# Tuning a nanobody against a bAvd-like protein

The target is a bAvd-like domain-containing protein from Burkholderiales.

Target sequence: MAIHTSLPIYKVAYDLLDVVTDLVKNMQRDFKRSIGEKINLECIEITVLVFRANVAQDKAPHLMELLERLEVINLLVRLAMDKRLISKKAYAAAVELTTSIGKQANGWRNSARRPLHGSQGLHD

Starting nanobody sequence: QLQLVESGGGLVQAGGSLRLSCTASGSTLMMGWFRQGPGKEREFVAVILILKGITYYVDSVKGRFTISRDNAKNTLYLQMNSLKSEDTAVYYCAALAESDPDYMYWGKGTRVTVSS

Folding the sequences together gives this model.
């Protein structure tokens, strides 16, 4: 898990969702319905935005929204750790993945600012 | 290379139902449906995460469309109910392959026409 920082954005988005659903599963029940549900929904939105960027001619708006939602996810998992709803280890695992997604999304956004052509998605 | 073959498109009257299928040639981590209407960009419809069974839908199809999967047949379904003319599009199956997770694979599409 920690060694996947060079993975393509599709796989990293999937890994984030996998990690997040597990850490939310282990939350106290009351927090699952509040902070946990929000974390899950935001990570699903990340995955959907990767799909939308892949097919869009103008990728920048989708990648920009993706980057903004990553910051929401970072805030929520930090809050969960500060409230002791998740371990420091679980927090670090999630942030490693959001950081990797963010780097790839920024690189993708920068390369997509030129005149638009068909795109197969982000990969290096 | 992962192959995705869609079927089940056709002509249907508004208010009707149609079920799309997509068979994958190998193991997948995620599968989903996209659609492209006349003169429009391809847009997201629904996705399912294979292992955990988590589903997500675009707002315009919630309550009308259901994504599901038959793991034994490696087949993705989209049950489309209460069809509207704005659902007219070519529907594409998409997948993240387990063996080659660097790439999103696409089917050739199946056409759905909803007449009023």
């Amino acid at each position: 898990m920690a060694i996947h920082t060079s993975l393509p954005i599709y796989k990293v988005a999937y890994d984030l969702l996998d990690v997040v659903t597990d850490l939310v599963k282990n939350m106290q029940r009351d927090f699952k319905r509040s902070i946990g549900e929000k974390i899950n929904l935001e990570c699903i939105e990340i995955t959907v935005l990767v799909f939308r960027a892949n097919v869009a001619q103008d990728k920048a708006p989708h990648l920009m929204e993706l980057l903004e939602r990553l910051e929401v996810i970072n805030l929520l998992v930090r809050l969960a750790m500060d409230k002791r709803l998740i371990s420091k280890k679980a927090y670090a695992a999630a942030v490693e993945l959001t950081t990797s997604i963010g780097k790839q999304a920024n690189g993708w956004r920068n390369s997509a600012r030129r005149p638009l052509h068909g795109s197969q998605g982000l990969h290096d | 290379q992962l192959q995705l073959v869609e079927s089940g498109g056709g002509l249907v009257q508004a208010g009707g139902s149609l079920r799309l299928s997509c068979t994958a040639s190998g193991s997948t981590l995620m599968m989903g449906w996209f659609r492209q209407g006349p003169g429009k960009e391809r847009e997201f419809v629904a996705v399912i995460l294979i292992l955990k069974g988590i589903t997500y839908y675009v707002d315009s199809v919630k309550g009308r469309f259901t994504i599901s999967r038959d793991n034994a047949k490696n087949t993705l379904y989209l049950q489309m109910n209460s069809l509207k003319s704005e659902d007219t599009a070519v529907y594409y199956c998409a997948a993240l392959a387990e063996s080659d997770p660097d790439y999103m694979y696409w089917g050739k599409g199946t056409r759905v026409t909803v007449s009023s």

Residues are numbered sequentially along each chain, without an antibody numbering scheme. All structures and binding outcomes here are computational estimates, and none has been measured.

The site is mostly helical. Target Ile44, Thr47, Val48, Phe51 and Val55 form a largely nonpolar surface beside target Tyr10, Tyr14 and Leu17. Target Asp18, Thr21 and Asp22 make an acidic, polar edge, and a loop runs along the target's N-terminus.

Each step mutates the parent, meaning the best nanobody so far. Mutations carry forward only when a step yields a new parent.

## The rim and center of the site

Step 1 changes isoleucine 54 to valine, and computed binding stays about level. Binder Ile54 rests against target Thr21, whereas the shorter valine finds no lasting partner. That contact appears to contribute little.

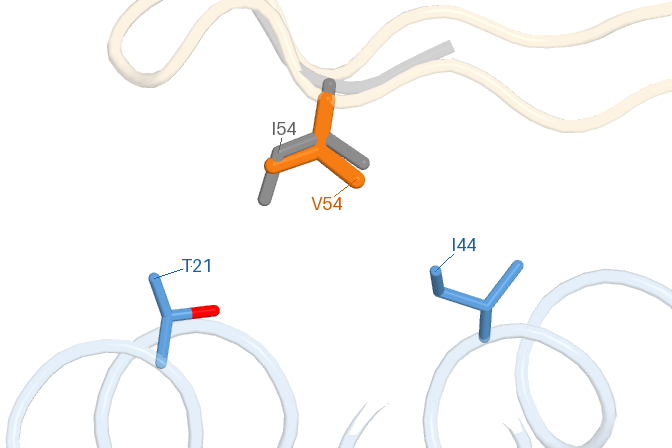
Isoleucine 54 to valine near target Thr21 and Ile44, with the old side chain gray, the new one orange and target residues blue. These views use one predicted model apiece and draw its polar contacts as dashes; a bond that most other predictions lack is treated as absent in the text.

Step 2 combines aspartate 102 to serine with tyrosine 103 to isoleucine, leaving the modelled interaction about as strong. Position 102 trades packing on target Pro8 for a hydrogen bond between its backbone and that of target Leu7. Binder Tyr103 only grazes target Tyr10, while Ile103 lies against target His4 and Ser6. The nanobody shifts, and losses at binder Leu29 and Met30 may offset the gains.

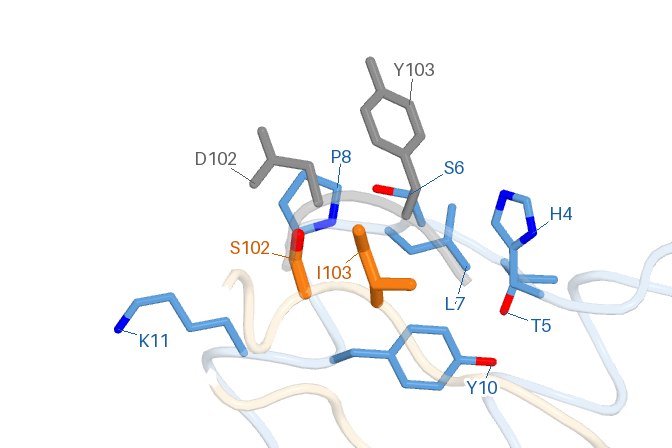
Aspartate 102 to serine and tyrosine 103 to isoleucine, beside target His4, Ser6, Leu7 and Pro8.

Step 3 changes methionine 30 to aspartate, leucine 96 to isoleucine and methionine 104 to glutamate. Together they are predicted to destabilize the complex severely. The parent's side chains cover target Tyr10, Tyr14, Thr47 and Phe51, but the mutant cannot be placed reliably. Burying negative charges against aromatic rings is a plausible cause, though no mutation is isolated here.

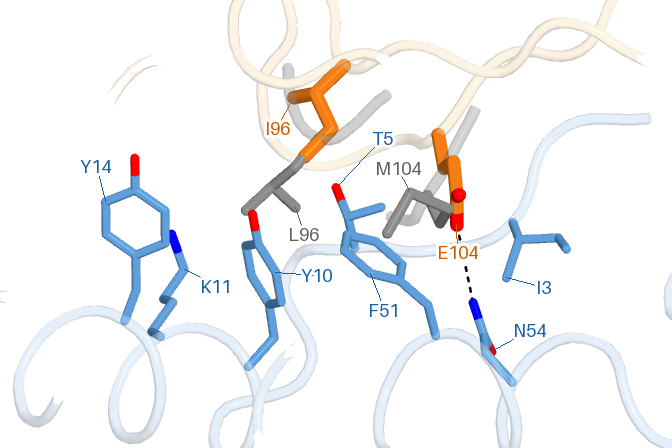
Methionine 104 to glutamate and leucine 96 to isoleucine, with target Tyr10, Tyr14 and Phe51.

In step 4, leucine 29 to isoleucine and tyrosine 56 to leucine make little difference to computed binding. Position 29 keeps target Tyr14 but releases target Lys11. Position 56 gives up target Val48 and a hydrogen bond to target Glu45, settling against target Asn40 and Ile44 as the nanobody moves. Both replacements still offer nonpolar packing, which may be enough.

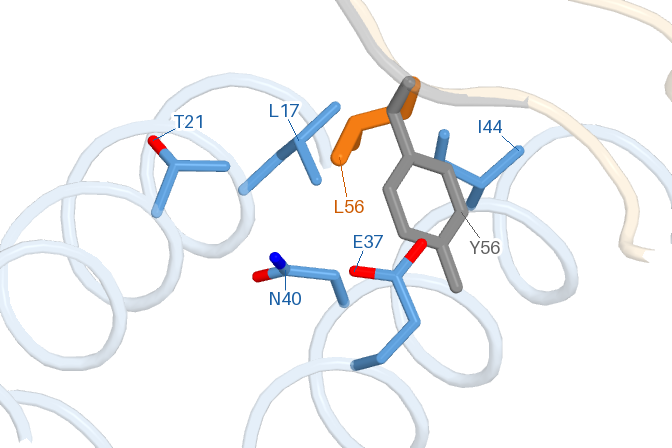
Tyrosine 56 to leucine near target Asn40 and Ile44, with the old binder laid onto the new pose.

Step 5 changes leucine 29 to aspartate and tyrosine 56 to serine, and the modelled interaction gets weaker. In a shifted pose, binder Asp29 loses hold of target Lys11 and Tyr14, and Ser56 merely brushes target Ile44 and Val48. Comparison with step 4 suggests that at least one of these positions needs hydrophobic bulk.

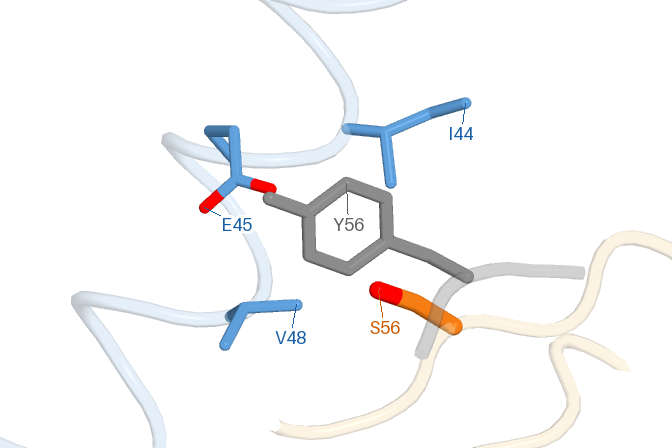
Tyrosine 56 to serine, facing target Ile44, Glu45 and Val48.

## Around target Tyr14 and Asp18

Step 6 introduces lysine 52 to tyrosine, aspartate 102 to tyrosine and methionine 104 to histidine. Computed binding goes down. Binder Lys52 forms salt bridges with target Asp18 and Asp22 and a hydrogen bond to target Thr21, whereas tyrosine only leans on that threonine. As the pose shifts, position 102 moves from target Pro8 to Lys11, while binder His104 preserves its packing and adds hydrogen bonds. The lost salt bridges are a likely cost, though the other mutations may contribute.

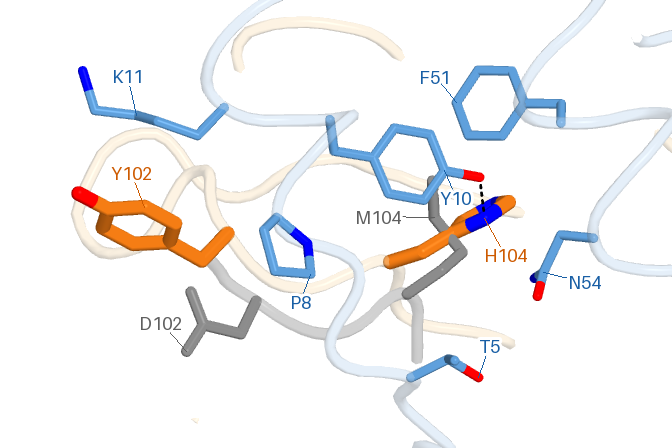
Methionine 104 to histidine and aspartate 102 to tyrosine, among target Pro8, Tyr10, Lys11 and Phe51.

With leucine 51 to valine and tyrosine 103 to phenylalanine, step 7 leaves predicted stability essentially unchanged. Position 51 loses a faint contact with target Tyr14, and position 103 still only skims target Tyr10. Binder Tyr56 also loses its hydrogen bond to target Glu45, which again looks dispensable.

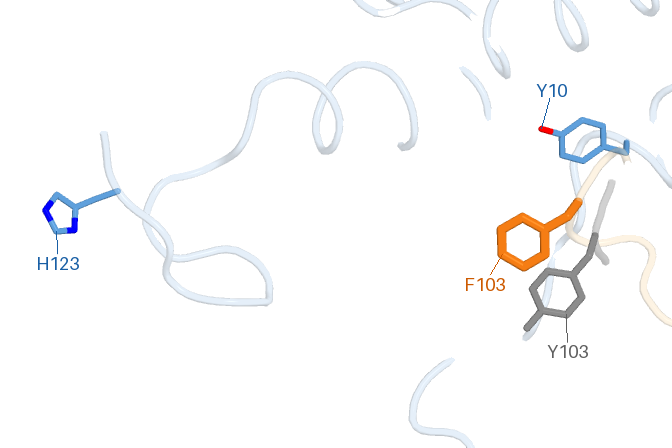
Tyrosine 103 to phenylalanine, with target Tyr10 and His123.

Step 8 pairs leucine 29 to isoleucine with lysine 52 to serine and is predicted to destabilize the complex. Binder Ile29 still meets target Tyr14, but the short serine makes no steady contact, so the salt bridges disappear. Because step 4 tolerates Ile29, suspicion falls on position 52.

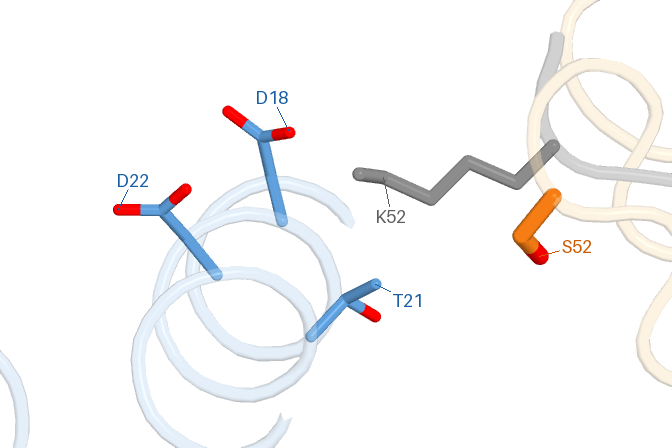
Lysine 52 to serine, opposite target Asp18, Thr21 and Asp22.

Step 9 changes methionine 30 to asparagine, and computed binding drops sharply. Binder Met30 spans target Tyr14, Thr47 and Phe51, and with asparagine no dependable arrangement of the complex emerges. This parent seems to rely on methionine for nonpolar packing between the target's helices.

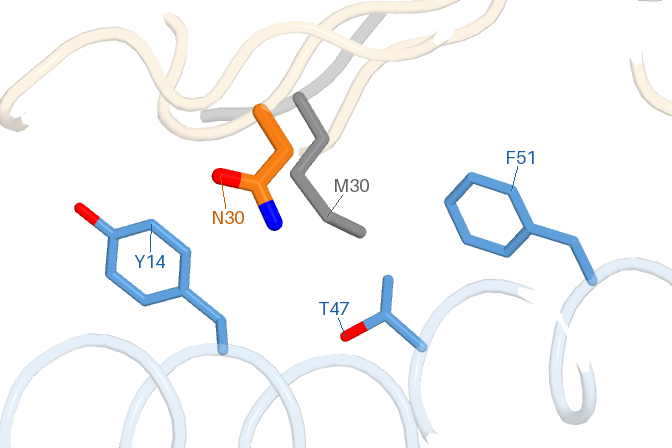
Methionine 30 to asparagine, with target Tyr14, Thr47 and Phe51.

Step 10 brings lysine 52 to histidine, leucine 96 to isoleucine and proline 101 to glycine. The modelled interaction holds steady. Binder His52 replaces the salt bridges with a hydrogen bond to target Asp18 and packing against target Tyr14 and Leu17. Binder Ile96 retains target Tyr10, while Gly101 loses proline's contact with target Lys11. A hydrogen bond plus ring packing may substitute for lysine's charge.

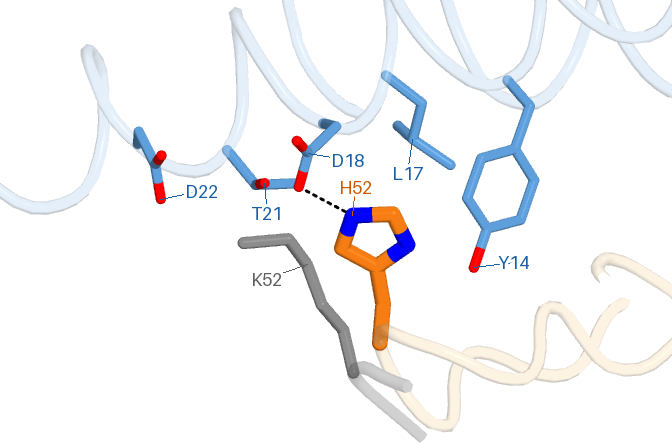
Lysine 52 to histidine, near target Tyr14, Leu17 and Asp18.

In step 11, lysine 52 to leucine and aspartate 102 to phenylalanine weaken the modelled interaction. The pose shifts, with position 102 still on target Pro8. Binder Leu52 reaches target Tyr14 and Leu17, as histidine does, and makes a backbone hydrogen bond with the tyrosine. Its side chain cannot bond to target Asp18, however, suggesting that packing alone is insufficient here.

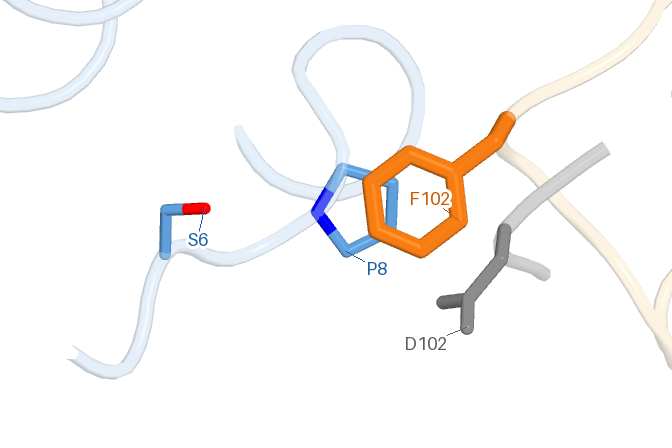
Aspartate 102 to phenylalanine, beside target Ser6 and Pro8.

## Between the helices

Step 12 changes methionine 30 to isoleucine, with no appreciable effect on computed binding. Isoleucine keeps target Tyr14 but lets go of target Thr47 and Phe51. Set beside step 9, this suggests that hydrophobic character matters more to this parent than methionine's exact contacts.

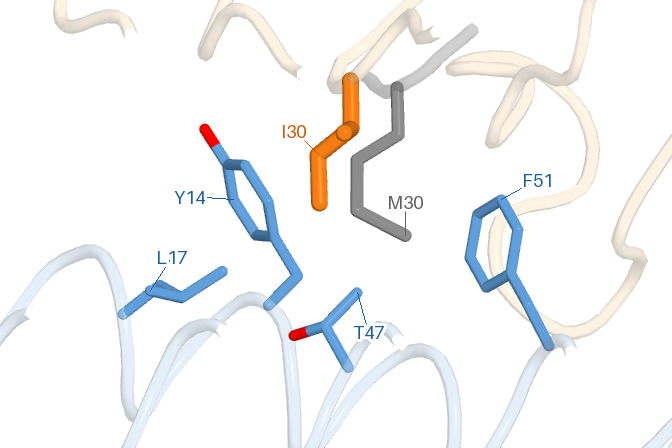
Methionine 30 to isoleucine, with target Tyr14, Leu17, Thr47 and Phe51.

Step 13 combines leucine 29 to tryptophan, methionine 30 to phenylalanine and tyrosine 56 to leucine. Predicted stability is much the same. Binder Trp29 covers target Tyr14 and Leu17, binder Phe30 reaches target Leu17, Ile44, Thr47 and Phe51, and binder Leu56 meets target Ile44 and Glu45. The nanobody shifts, and lost packing at its positions 49, 52 and 102 may cancel any benefit from the rings.

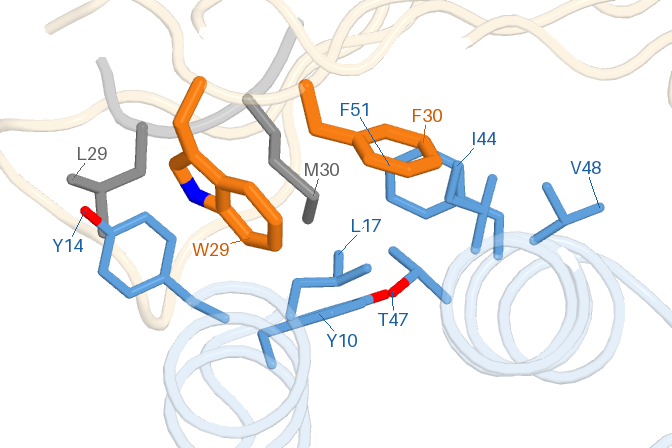
Methionine 30 to phenylalanine and leucine 29 to tryptophan, among target Tyr14, Leu17, Ile44 and Phe51.

Step 14 changes leucine 49 to phenylalanine, and the modelled interaction gets much stronger. The ring keeps leucine's contacts with target Tyr14 and Leu17 and extends to target Ile44 and Thr47. It probably fills space between the helices that leucine leaves open, without displacing the nanobody. Nearby, binder Ile54 switches from target Thr21 to Ile44. This mutant becomes the parent.

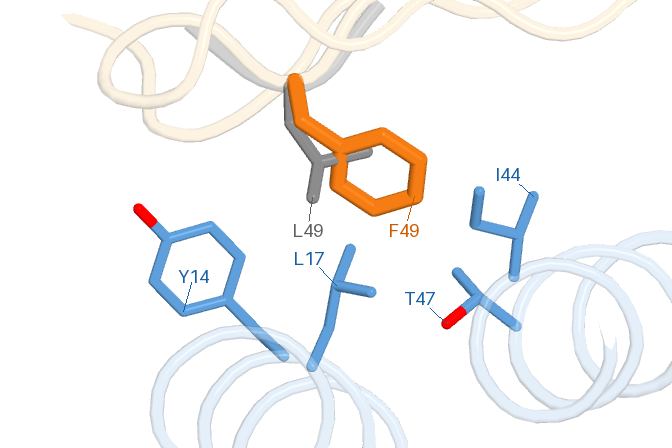
Leucine 49 to phenylalanine, with target Tyr14, Leu17, Ile44 and Thr47.

## The N-terminal loop and the acidic edge

In step 15, aspartate 102 to isoleucine and tyrosine 103 to aspartate leave computed binding near that of the new parent. Position 102 stays against target Pro8, while position 103 exchanges packing on target His4 for a glancing touch of target Ser6. Neither original side chain seems essential.

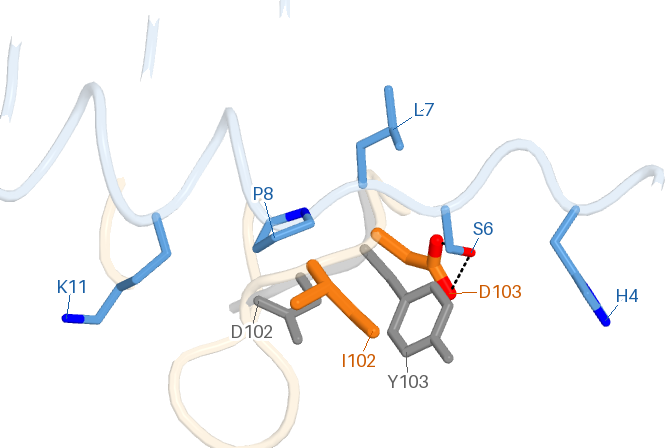
Aspartate 102 to isoleucine and tyrosine 103 to aspartate, along target His4, Ser6 and Pro8.

Step 16 changes phenylalanine 49 to valine, lysine 52 to leucine and methionine 104 to valine. Computed binding falls. Binder Val49 reaches only target Tyr14, and Leu52 trades the salt bridges for packing on target Leu17. Binder Val104 retains target Tyr10 and Phe51, so the losses at 49 and 52 are the likelier causes.

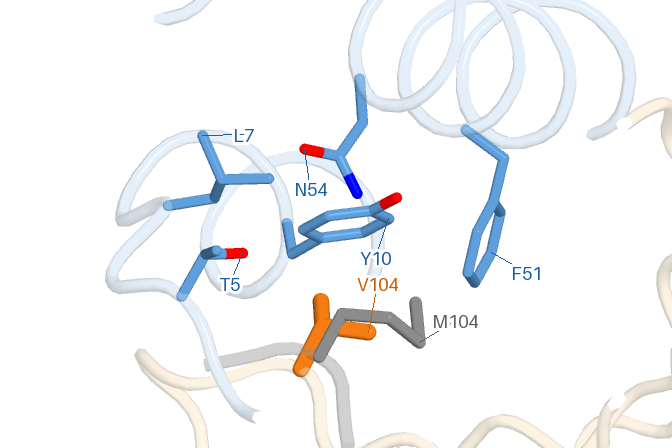
Methionine 104 to valine, near target Thr5, Tyr10 and Phe51.

Step 17 pairs lysine 52 to histidine with tyrosine 103 to threonine and is predicted to stabilize the complex. In place of the salt bridges, binder His52 hydrogen-bonds to target Asp18 and nestles against target Tyr14 and Thr21. Position 103 leaves target His4 to pack and hydrogen-bond with target Ser6, a natural partner for a small hydroxyl-bearing side chain. Either mutation could account for the gain, and both join Phe49 in the parent.

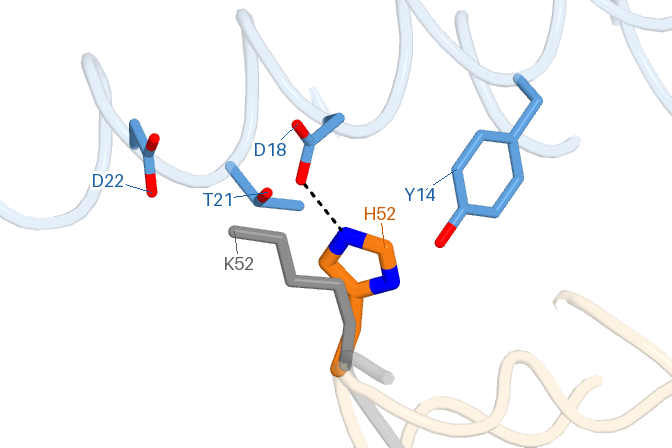
Lysine 52 to histidine, with target Tyr14, Asp18, Thr21 and Asp22.

Step 18 introduces methionine 30 to asparagine, leucine 51 to lysine and aspartate 102 to serine. Computed binding goes up, and all three carry forward. Binder Leu51 hardly reaches target Tyr14, whereas Lys51 forms a salt bridge with target Asp18. Binder Ser102 keeps the parent's backbone hydrogen bond to target Leu7 but releases target Pro8. The salt bridge is a plausible source of the gain, although it is not tested alone.

Binder Asn30, so costly in step 9, now sits lightly by target Tyr14 and Phe51. In this parent Met30 packs only against target Phe51, so binder Phe49 may have taken over its role between the helices.

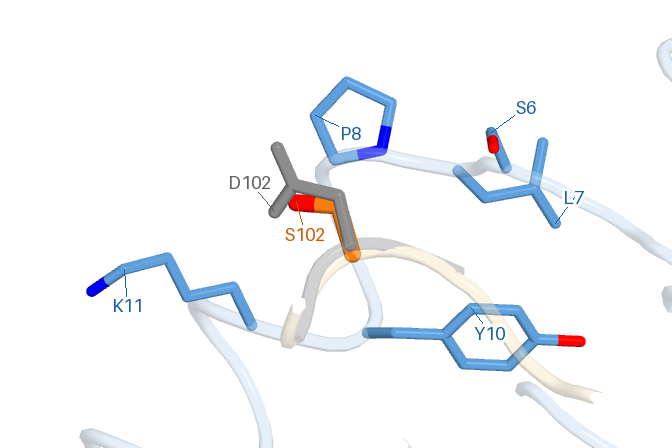
Aspartate 102 to serine, beside target Leu7, Pro8 and Lys11.

## The whole interface

The best design comes from step 18, with a modelled interaction far stronger than at the start. Its new residues are Asn30, Phe49, Lys51, His52, Ser102 and Thr103.

Final nanobody sequence: QLQLVESGGGLVQAGGSLRLSCTASGSTLNMGWFRQGPGKEREFVAVIFIKHGITYYVDSVKGRFTISRDNAKNTLYLQMNSLKSEDTAVYYCAALAESDPSTMYWGKGTRVTVSS

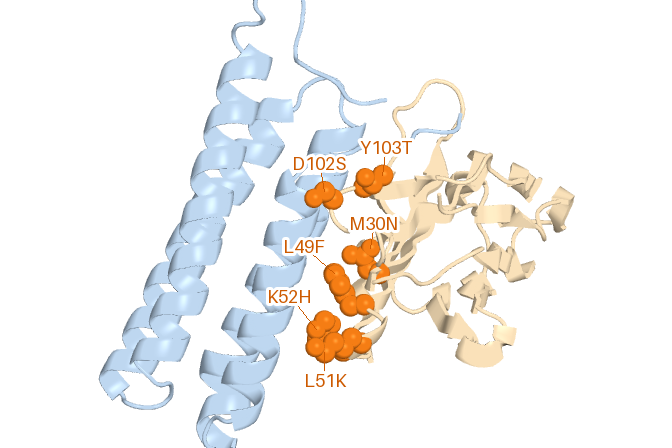
The final complex, with the target pale blue, the binder pale orange and side chains that differ from the start as orange spheres.

The predictions favor a broad hydrophobic face against the target's helices. The clearest preference is phenylalanine at binder position 49, which ends up against target Leu17 and Thr47. Binder Phe34, Phe44, Val47 and Met104 surround target Phe51, though the first three are never varied, and binder Leu96 and Met104 cover target Tyr10. Binder positions 29 and 56 accept other bulky nonpolar residues.

At the edges, the predictions favor polar partners. Target Asp18 is best served by a hydrogen bond from binder His52 alongside a positive charge at binder position 51. The target's N-terminal loop pairs with the backbone of binder residues 102, 104 and 106, while binder Thr103 bonds to target Ser6.

The combinations to avoid, on these predictions, include serine, leucine or tyrosine at binder position 52, small polar residues at both 29 and 56, and acidic residues at both 30 and 104. Position 30 is safest kept hydrophobic unless the surrounding interface has been reinforced, since asparagine there is tolerated only alongside the other final mutations.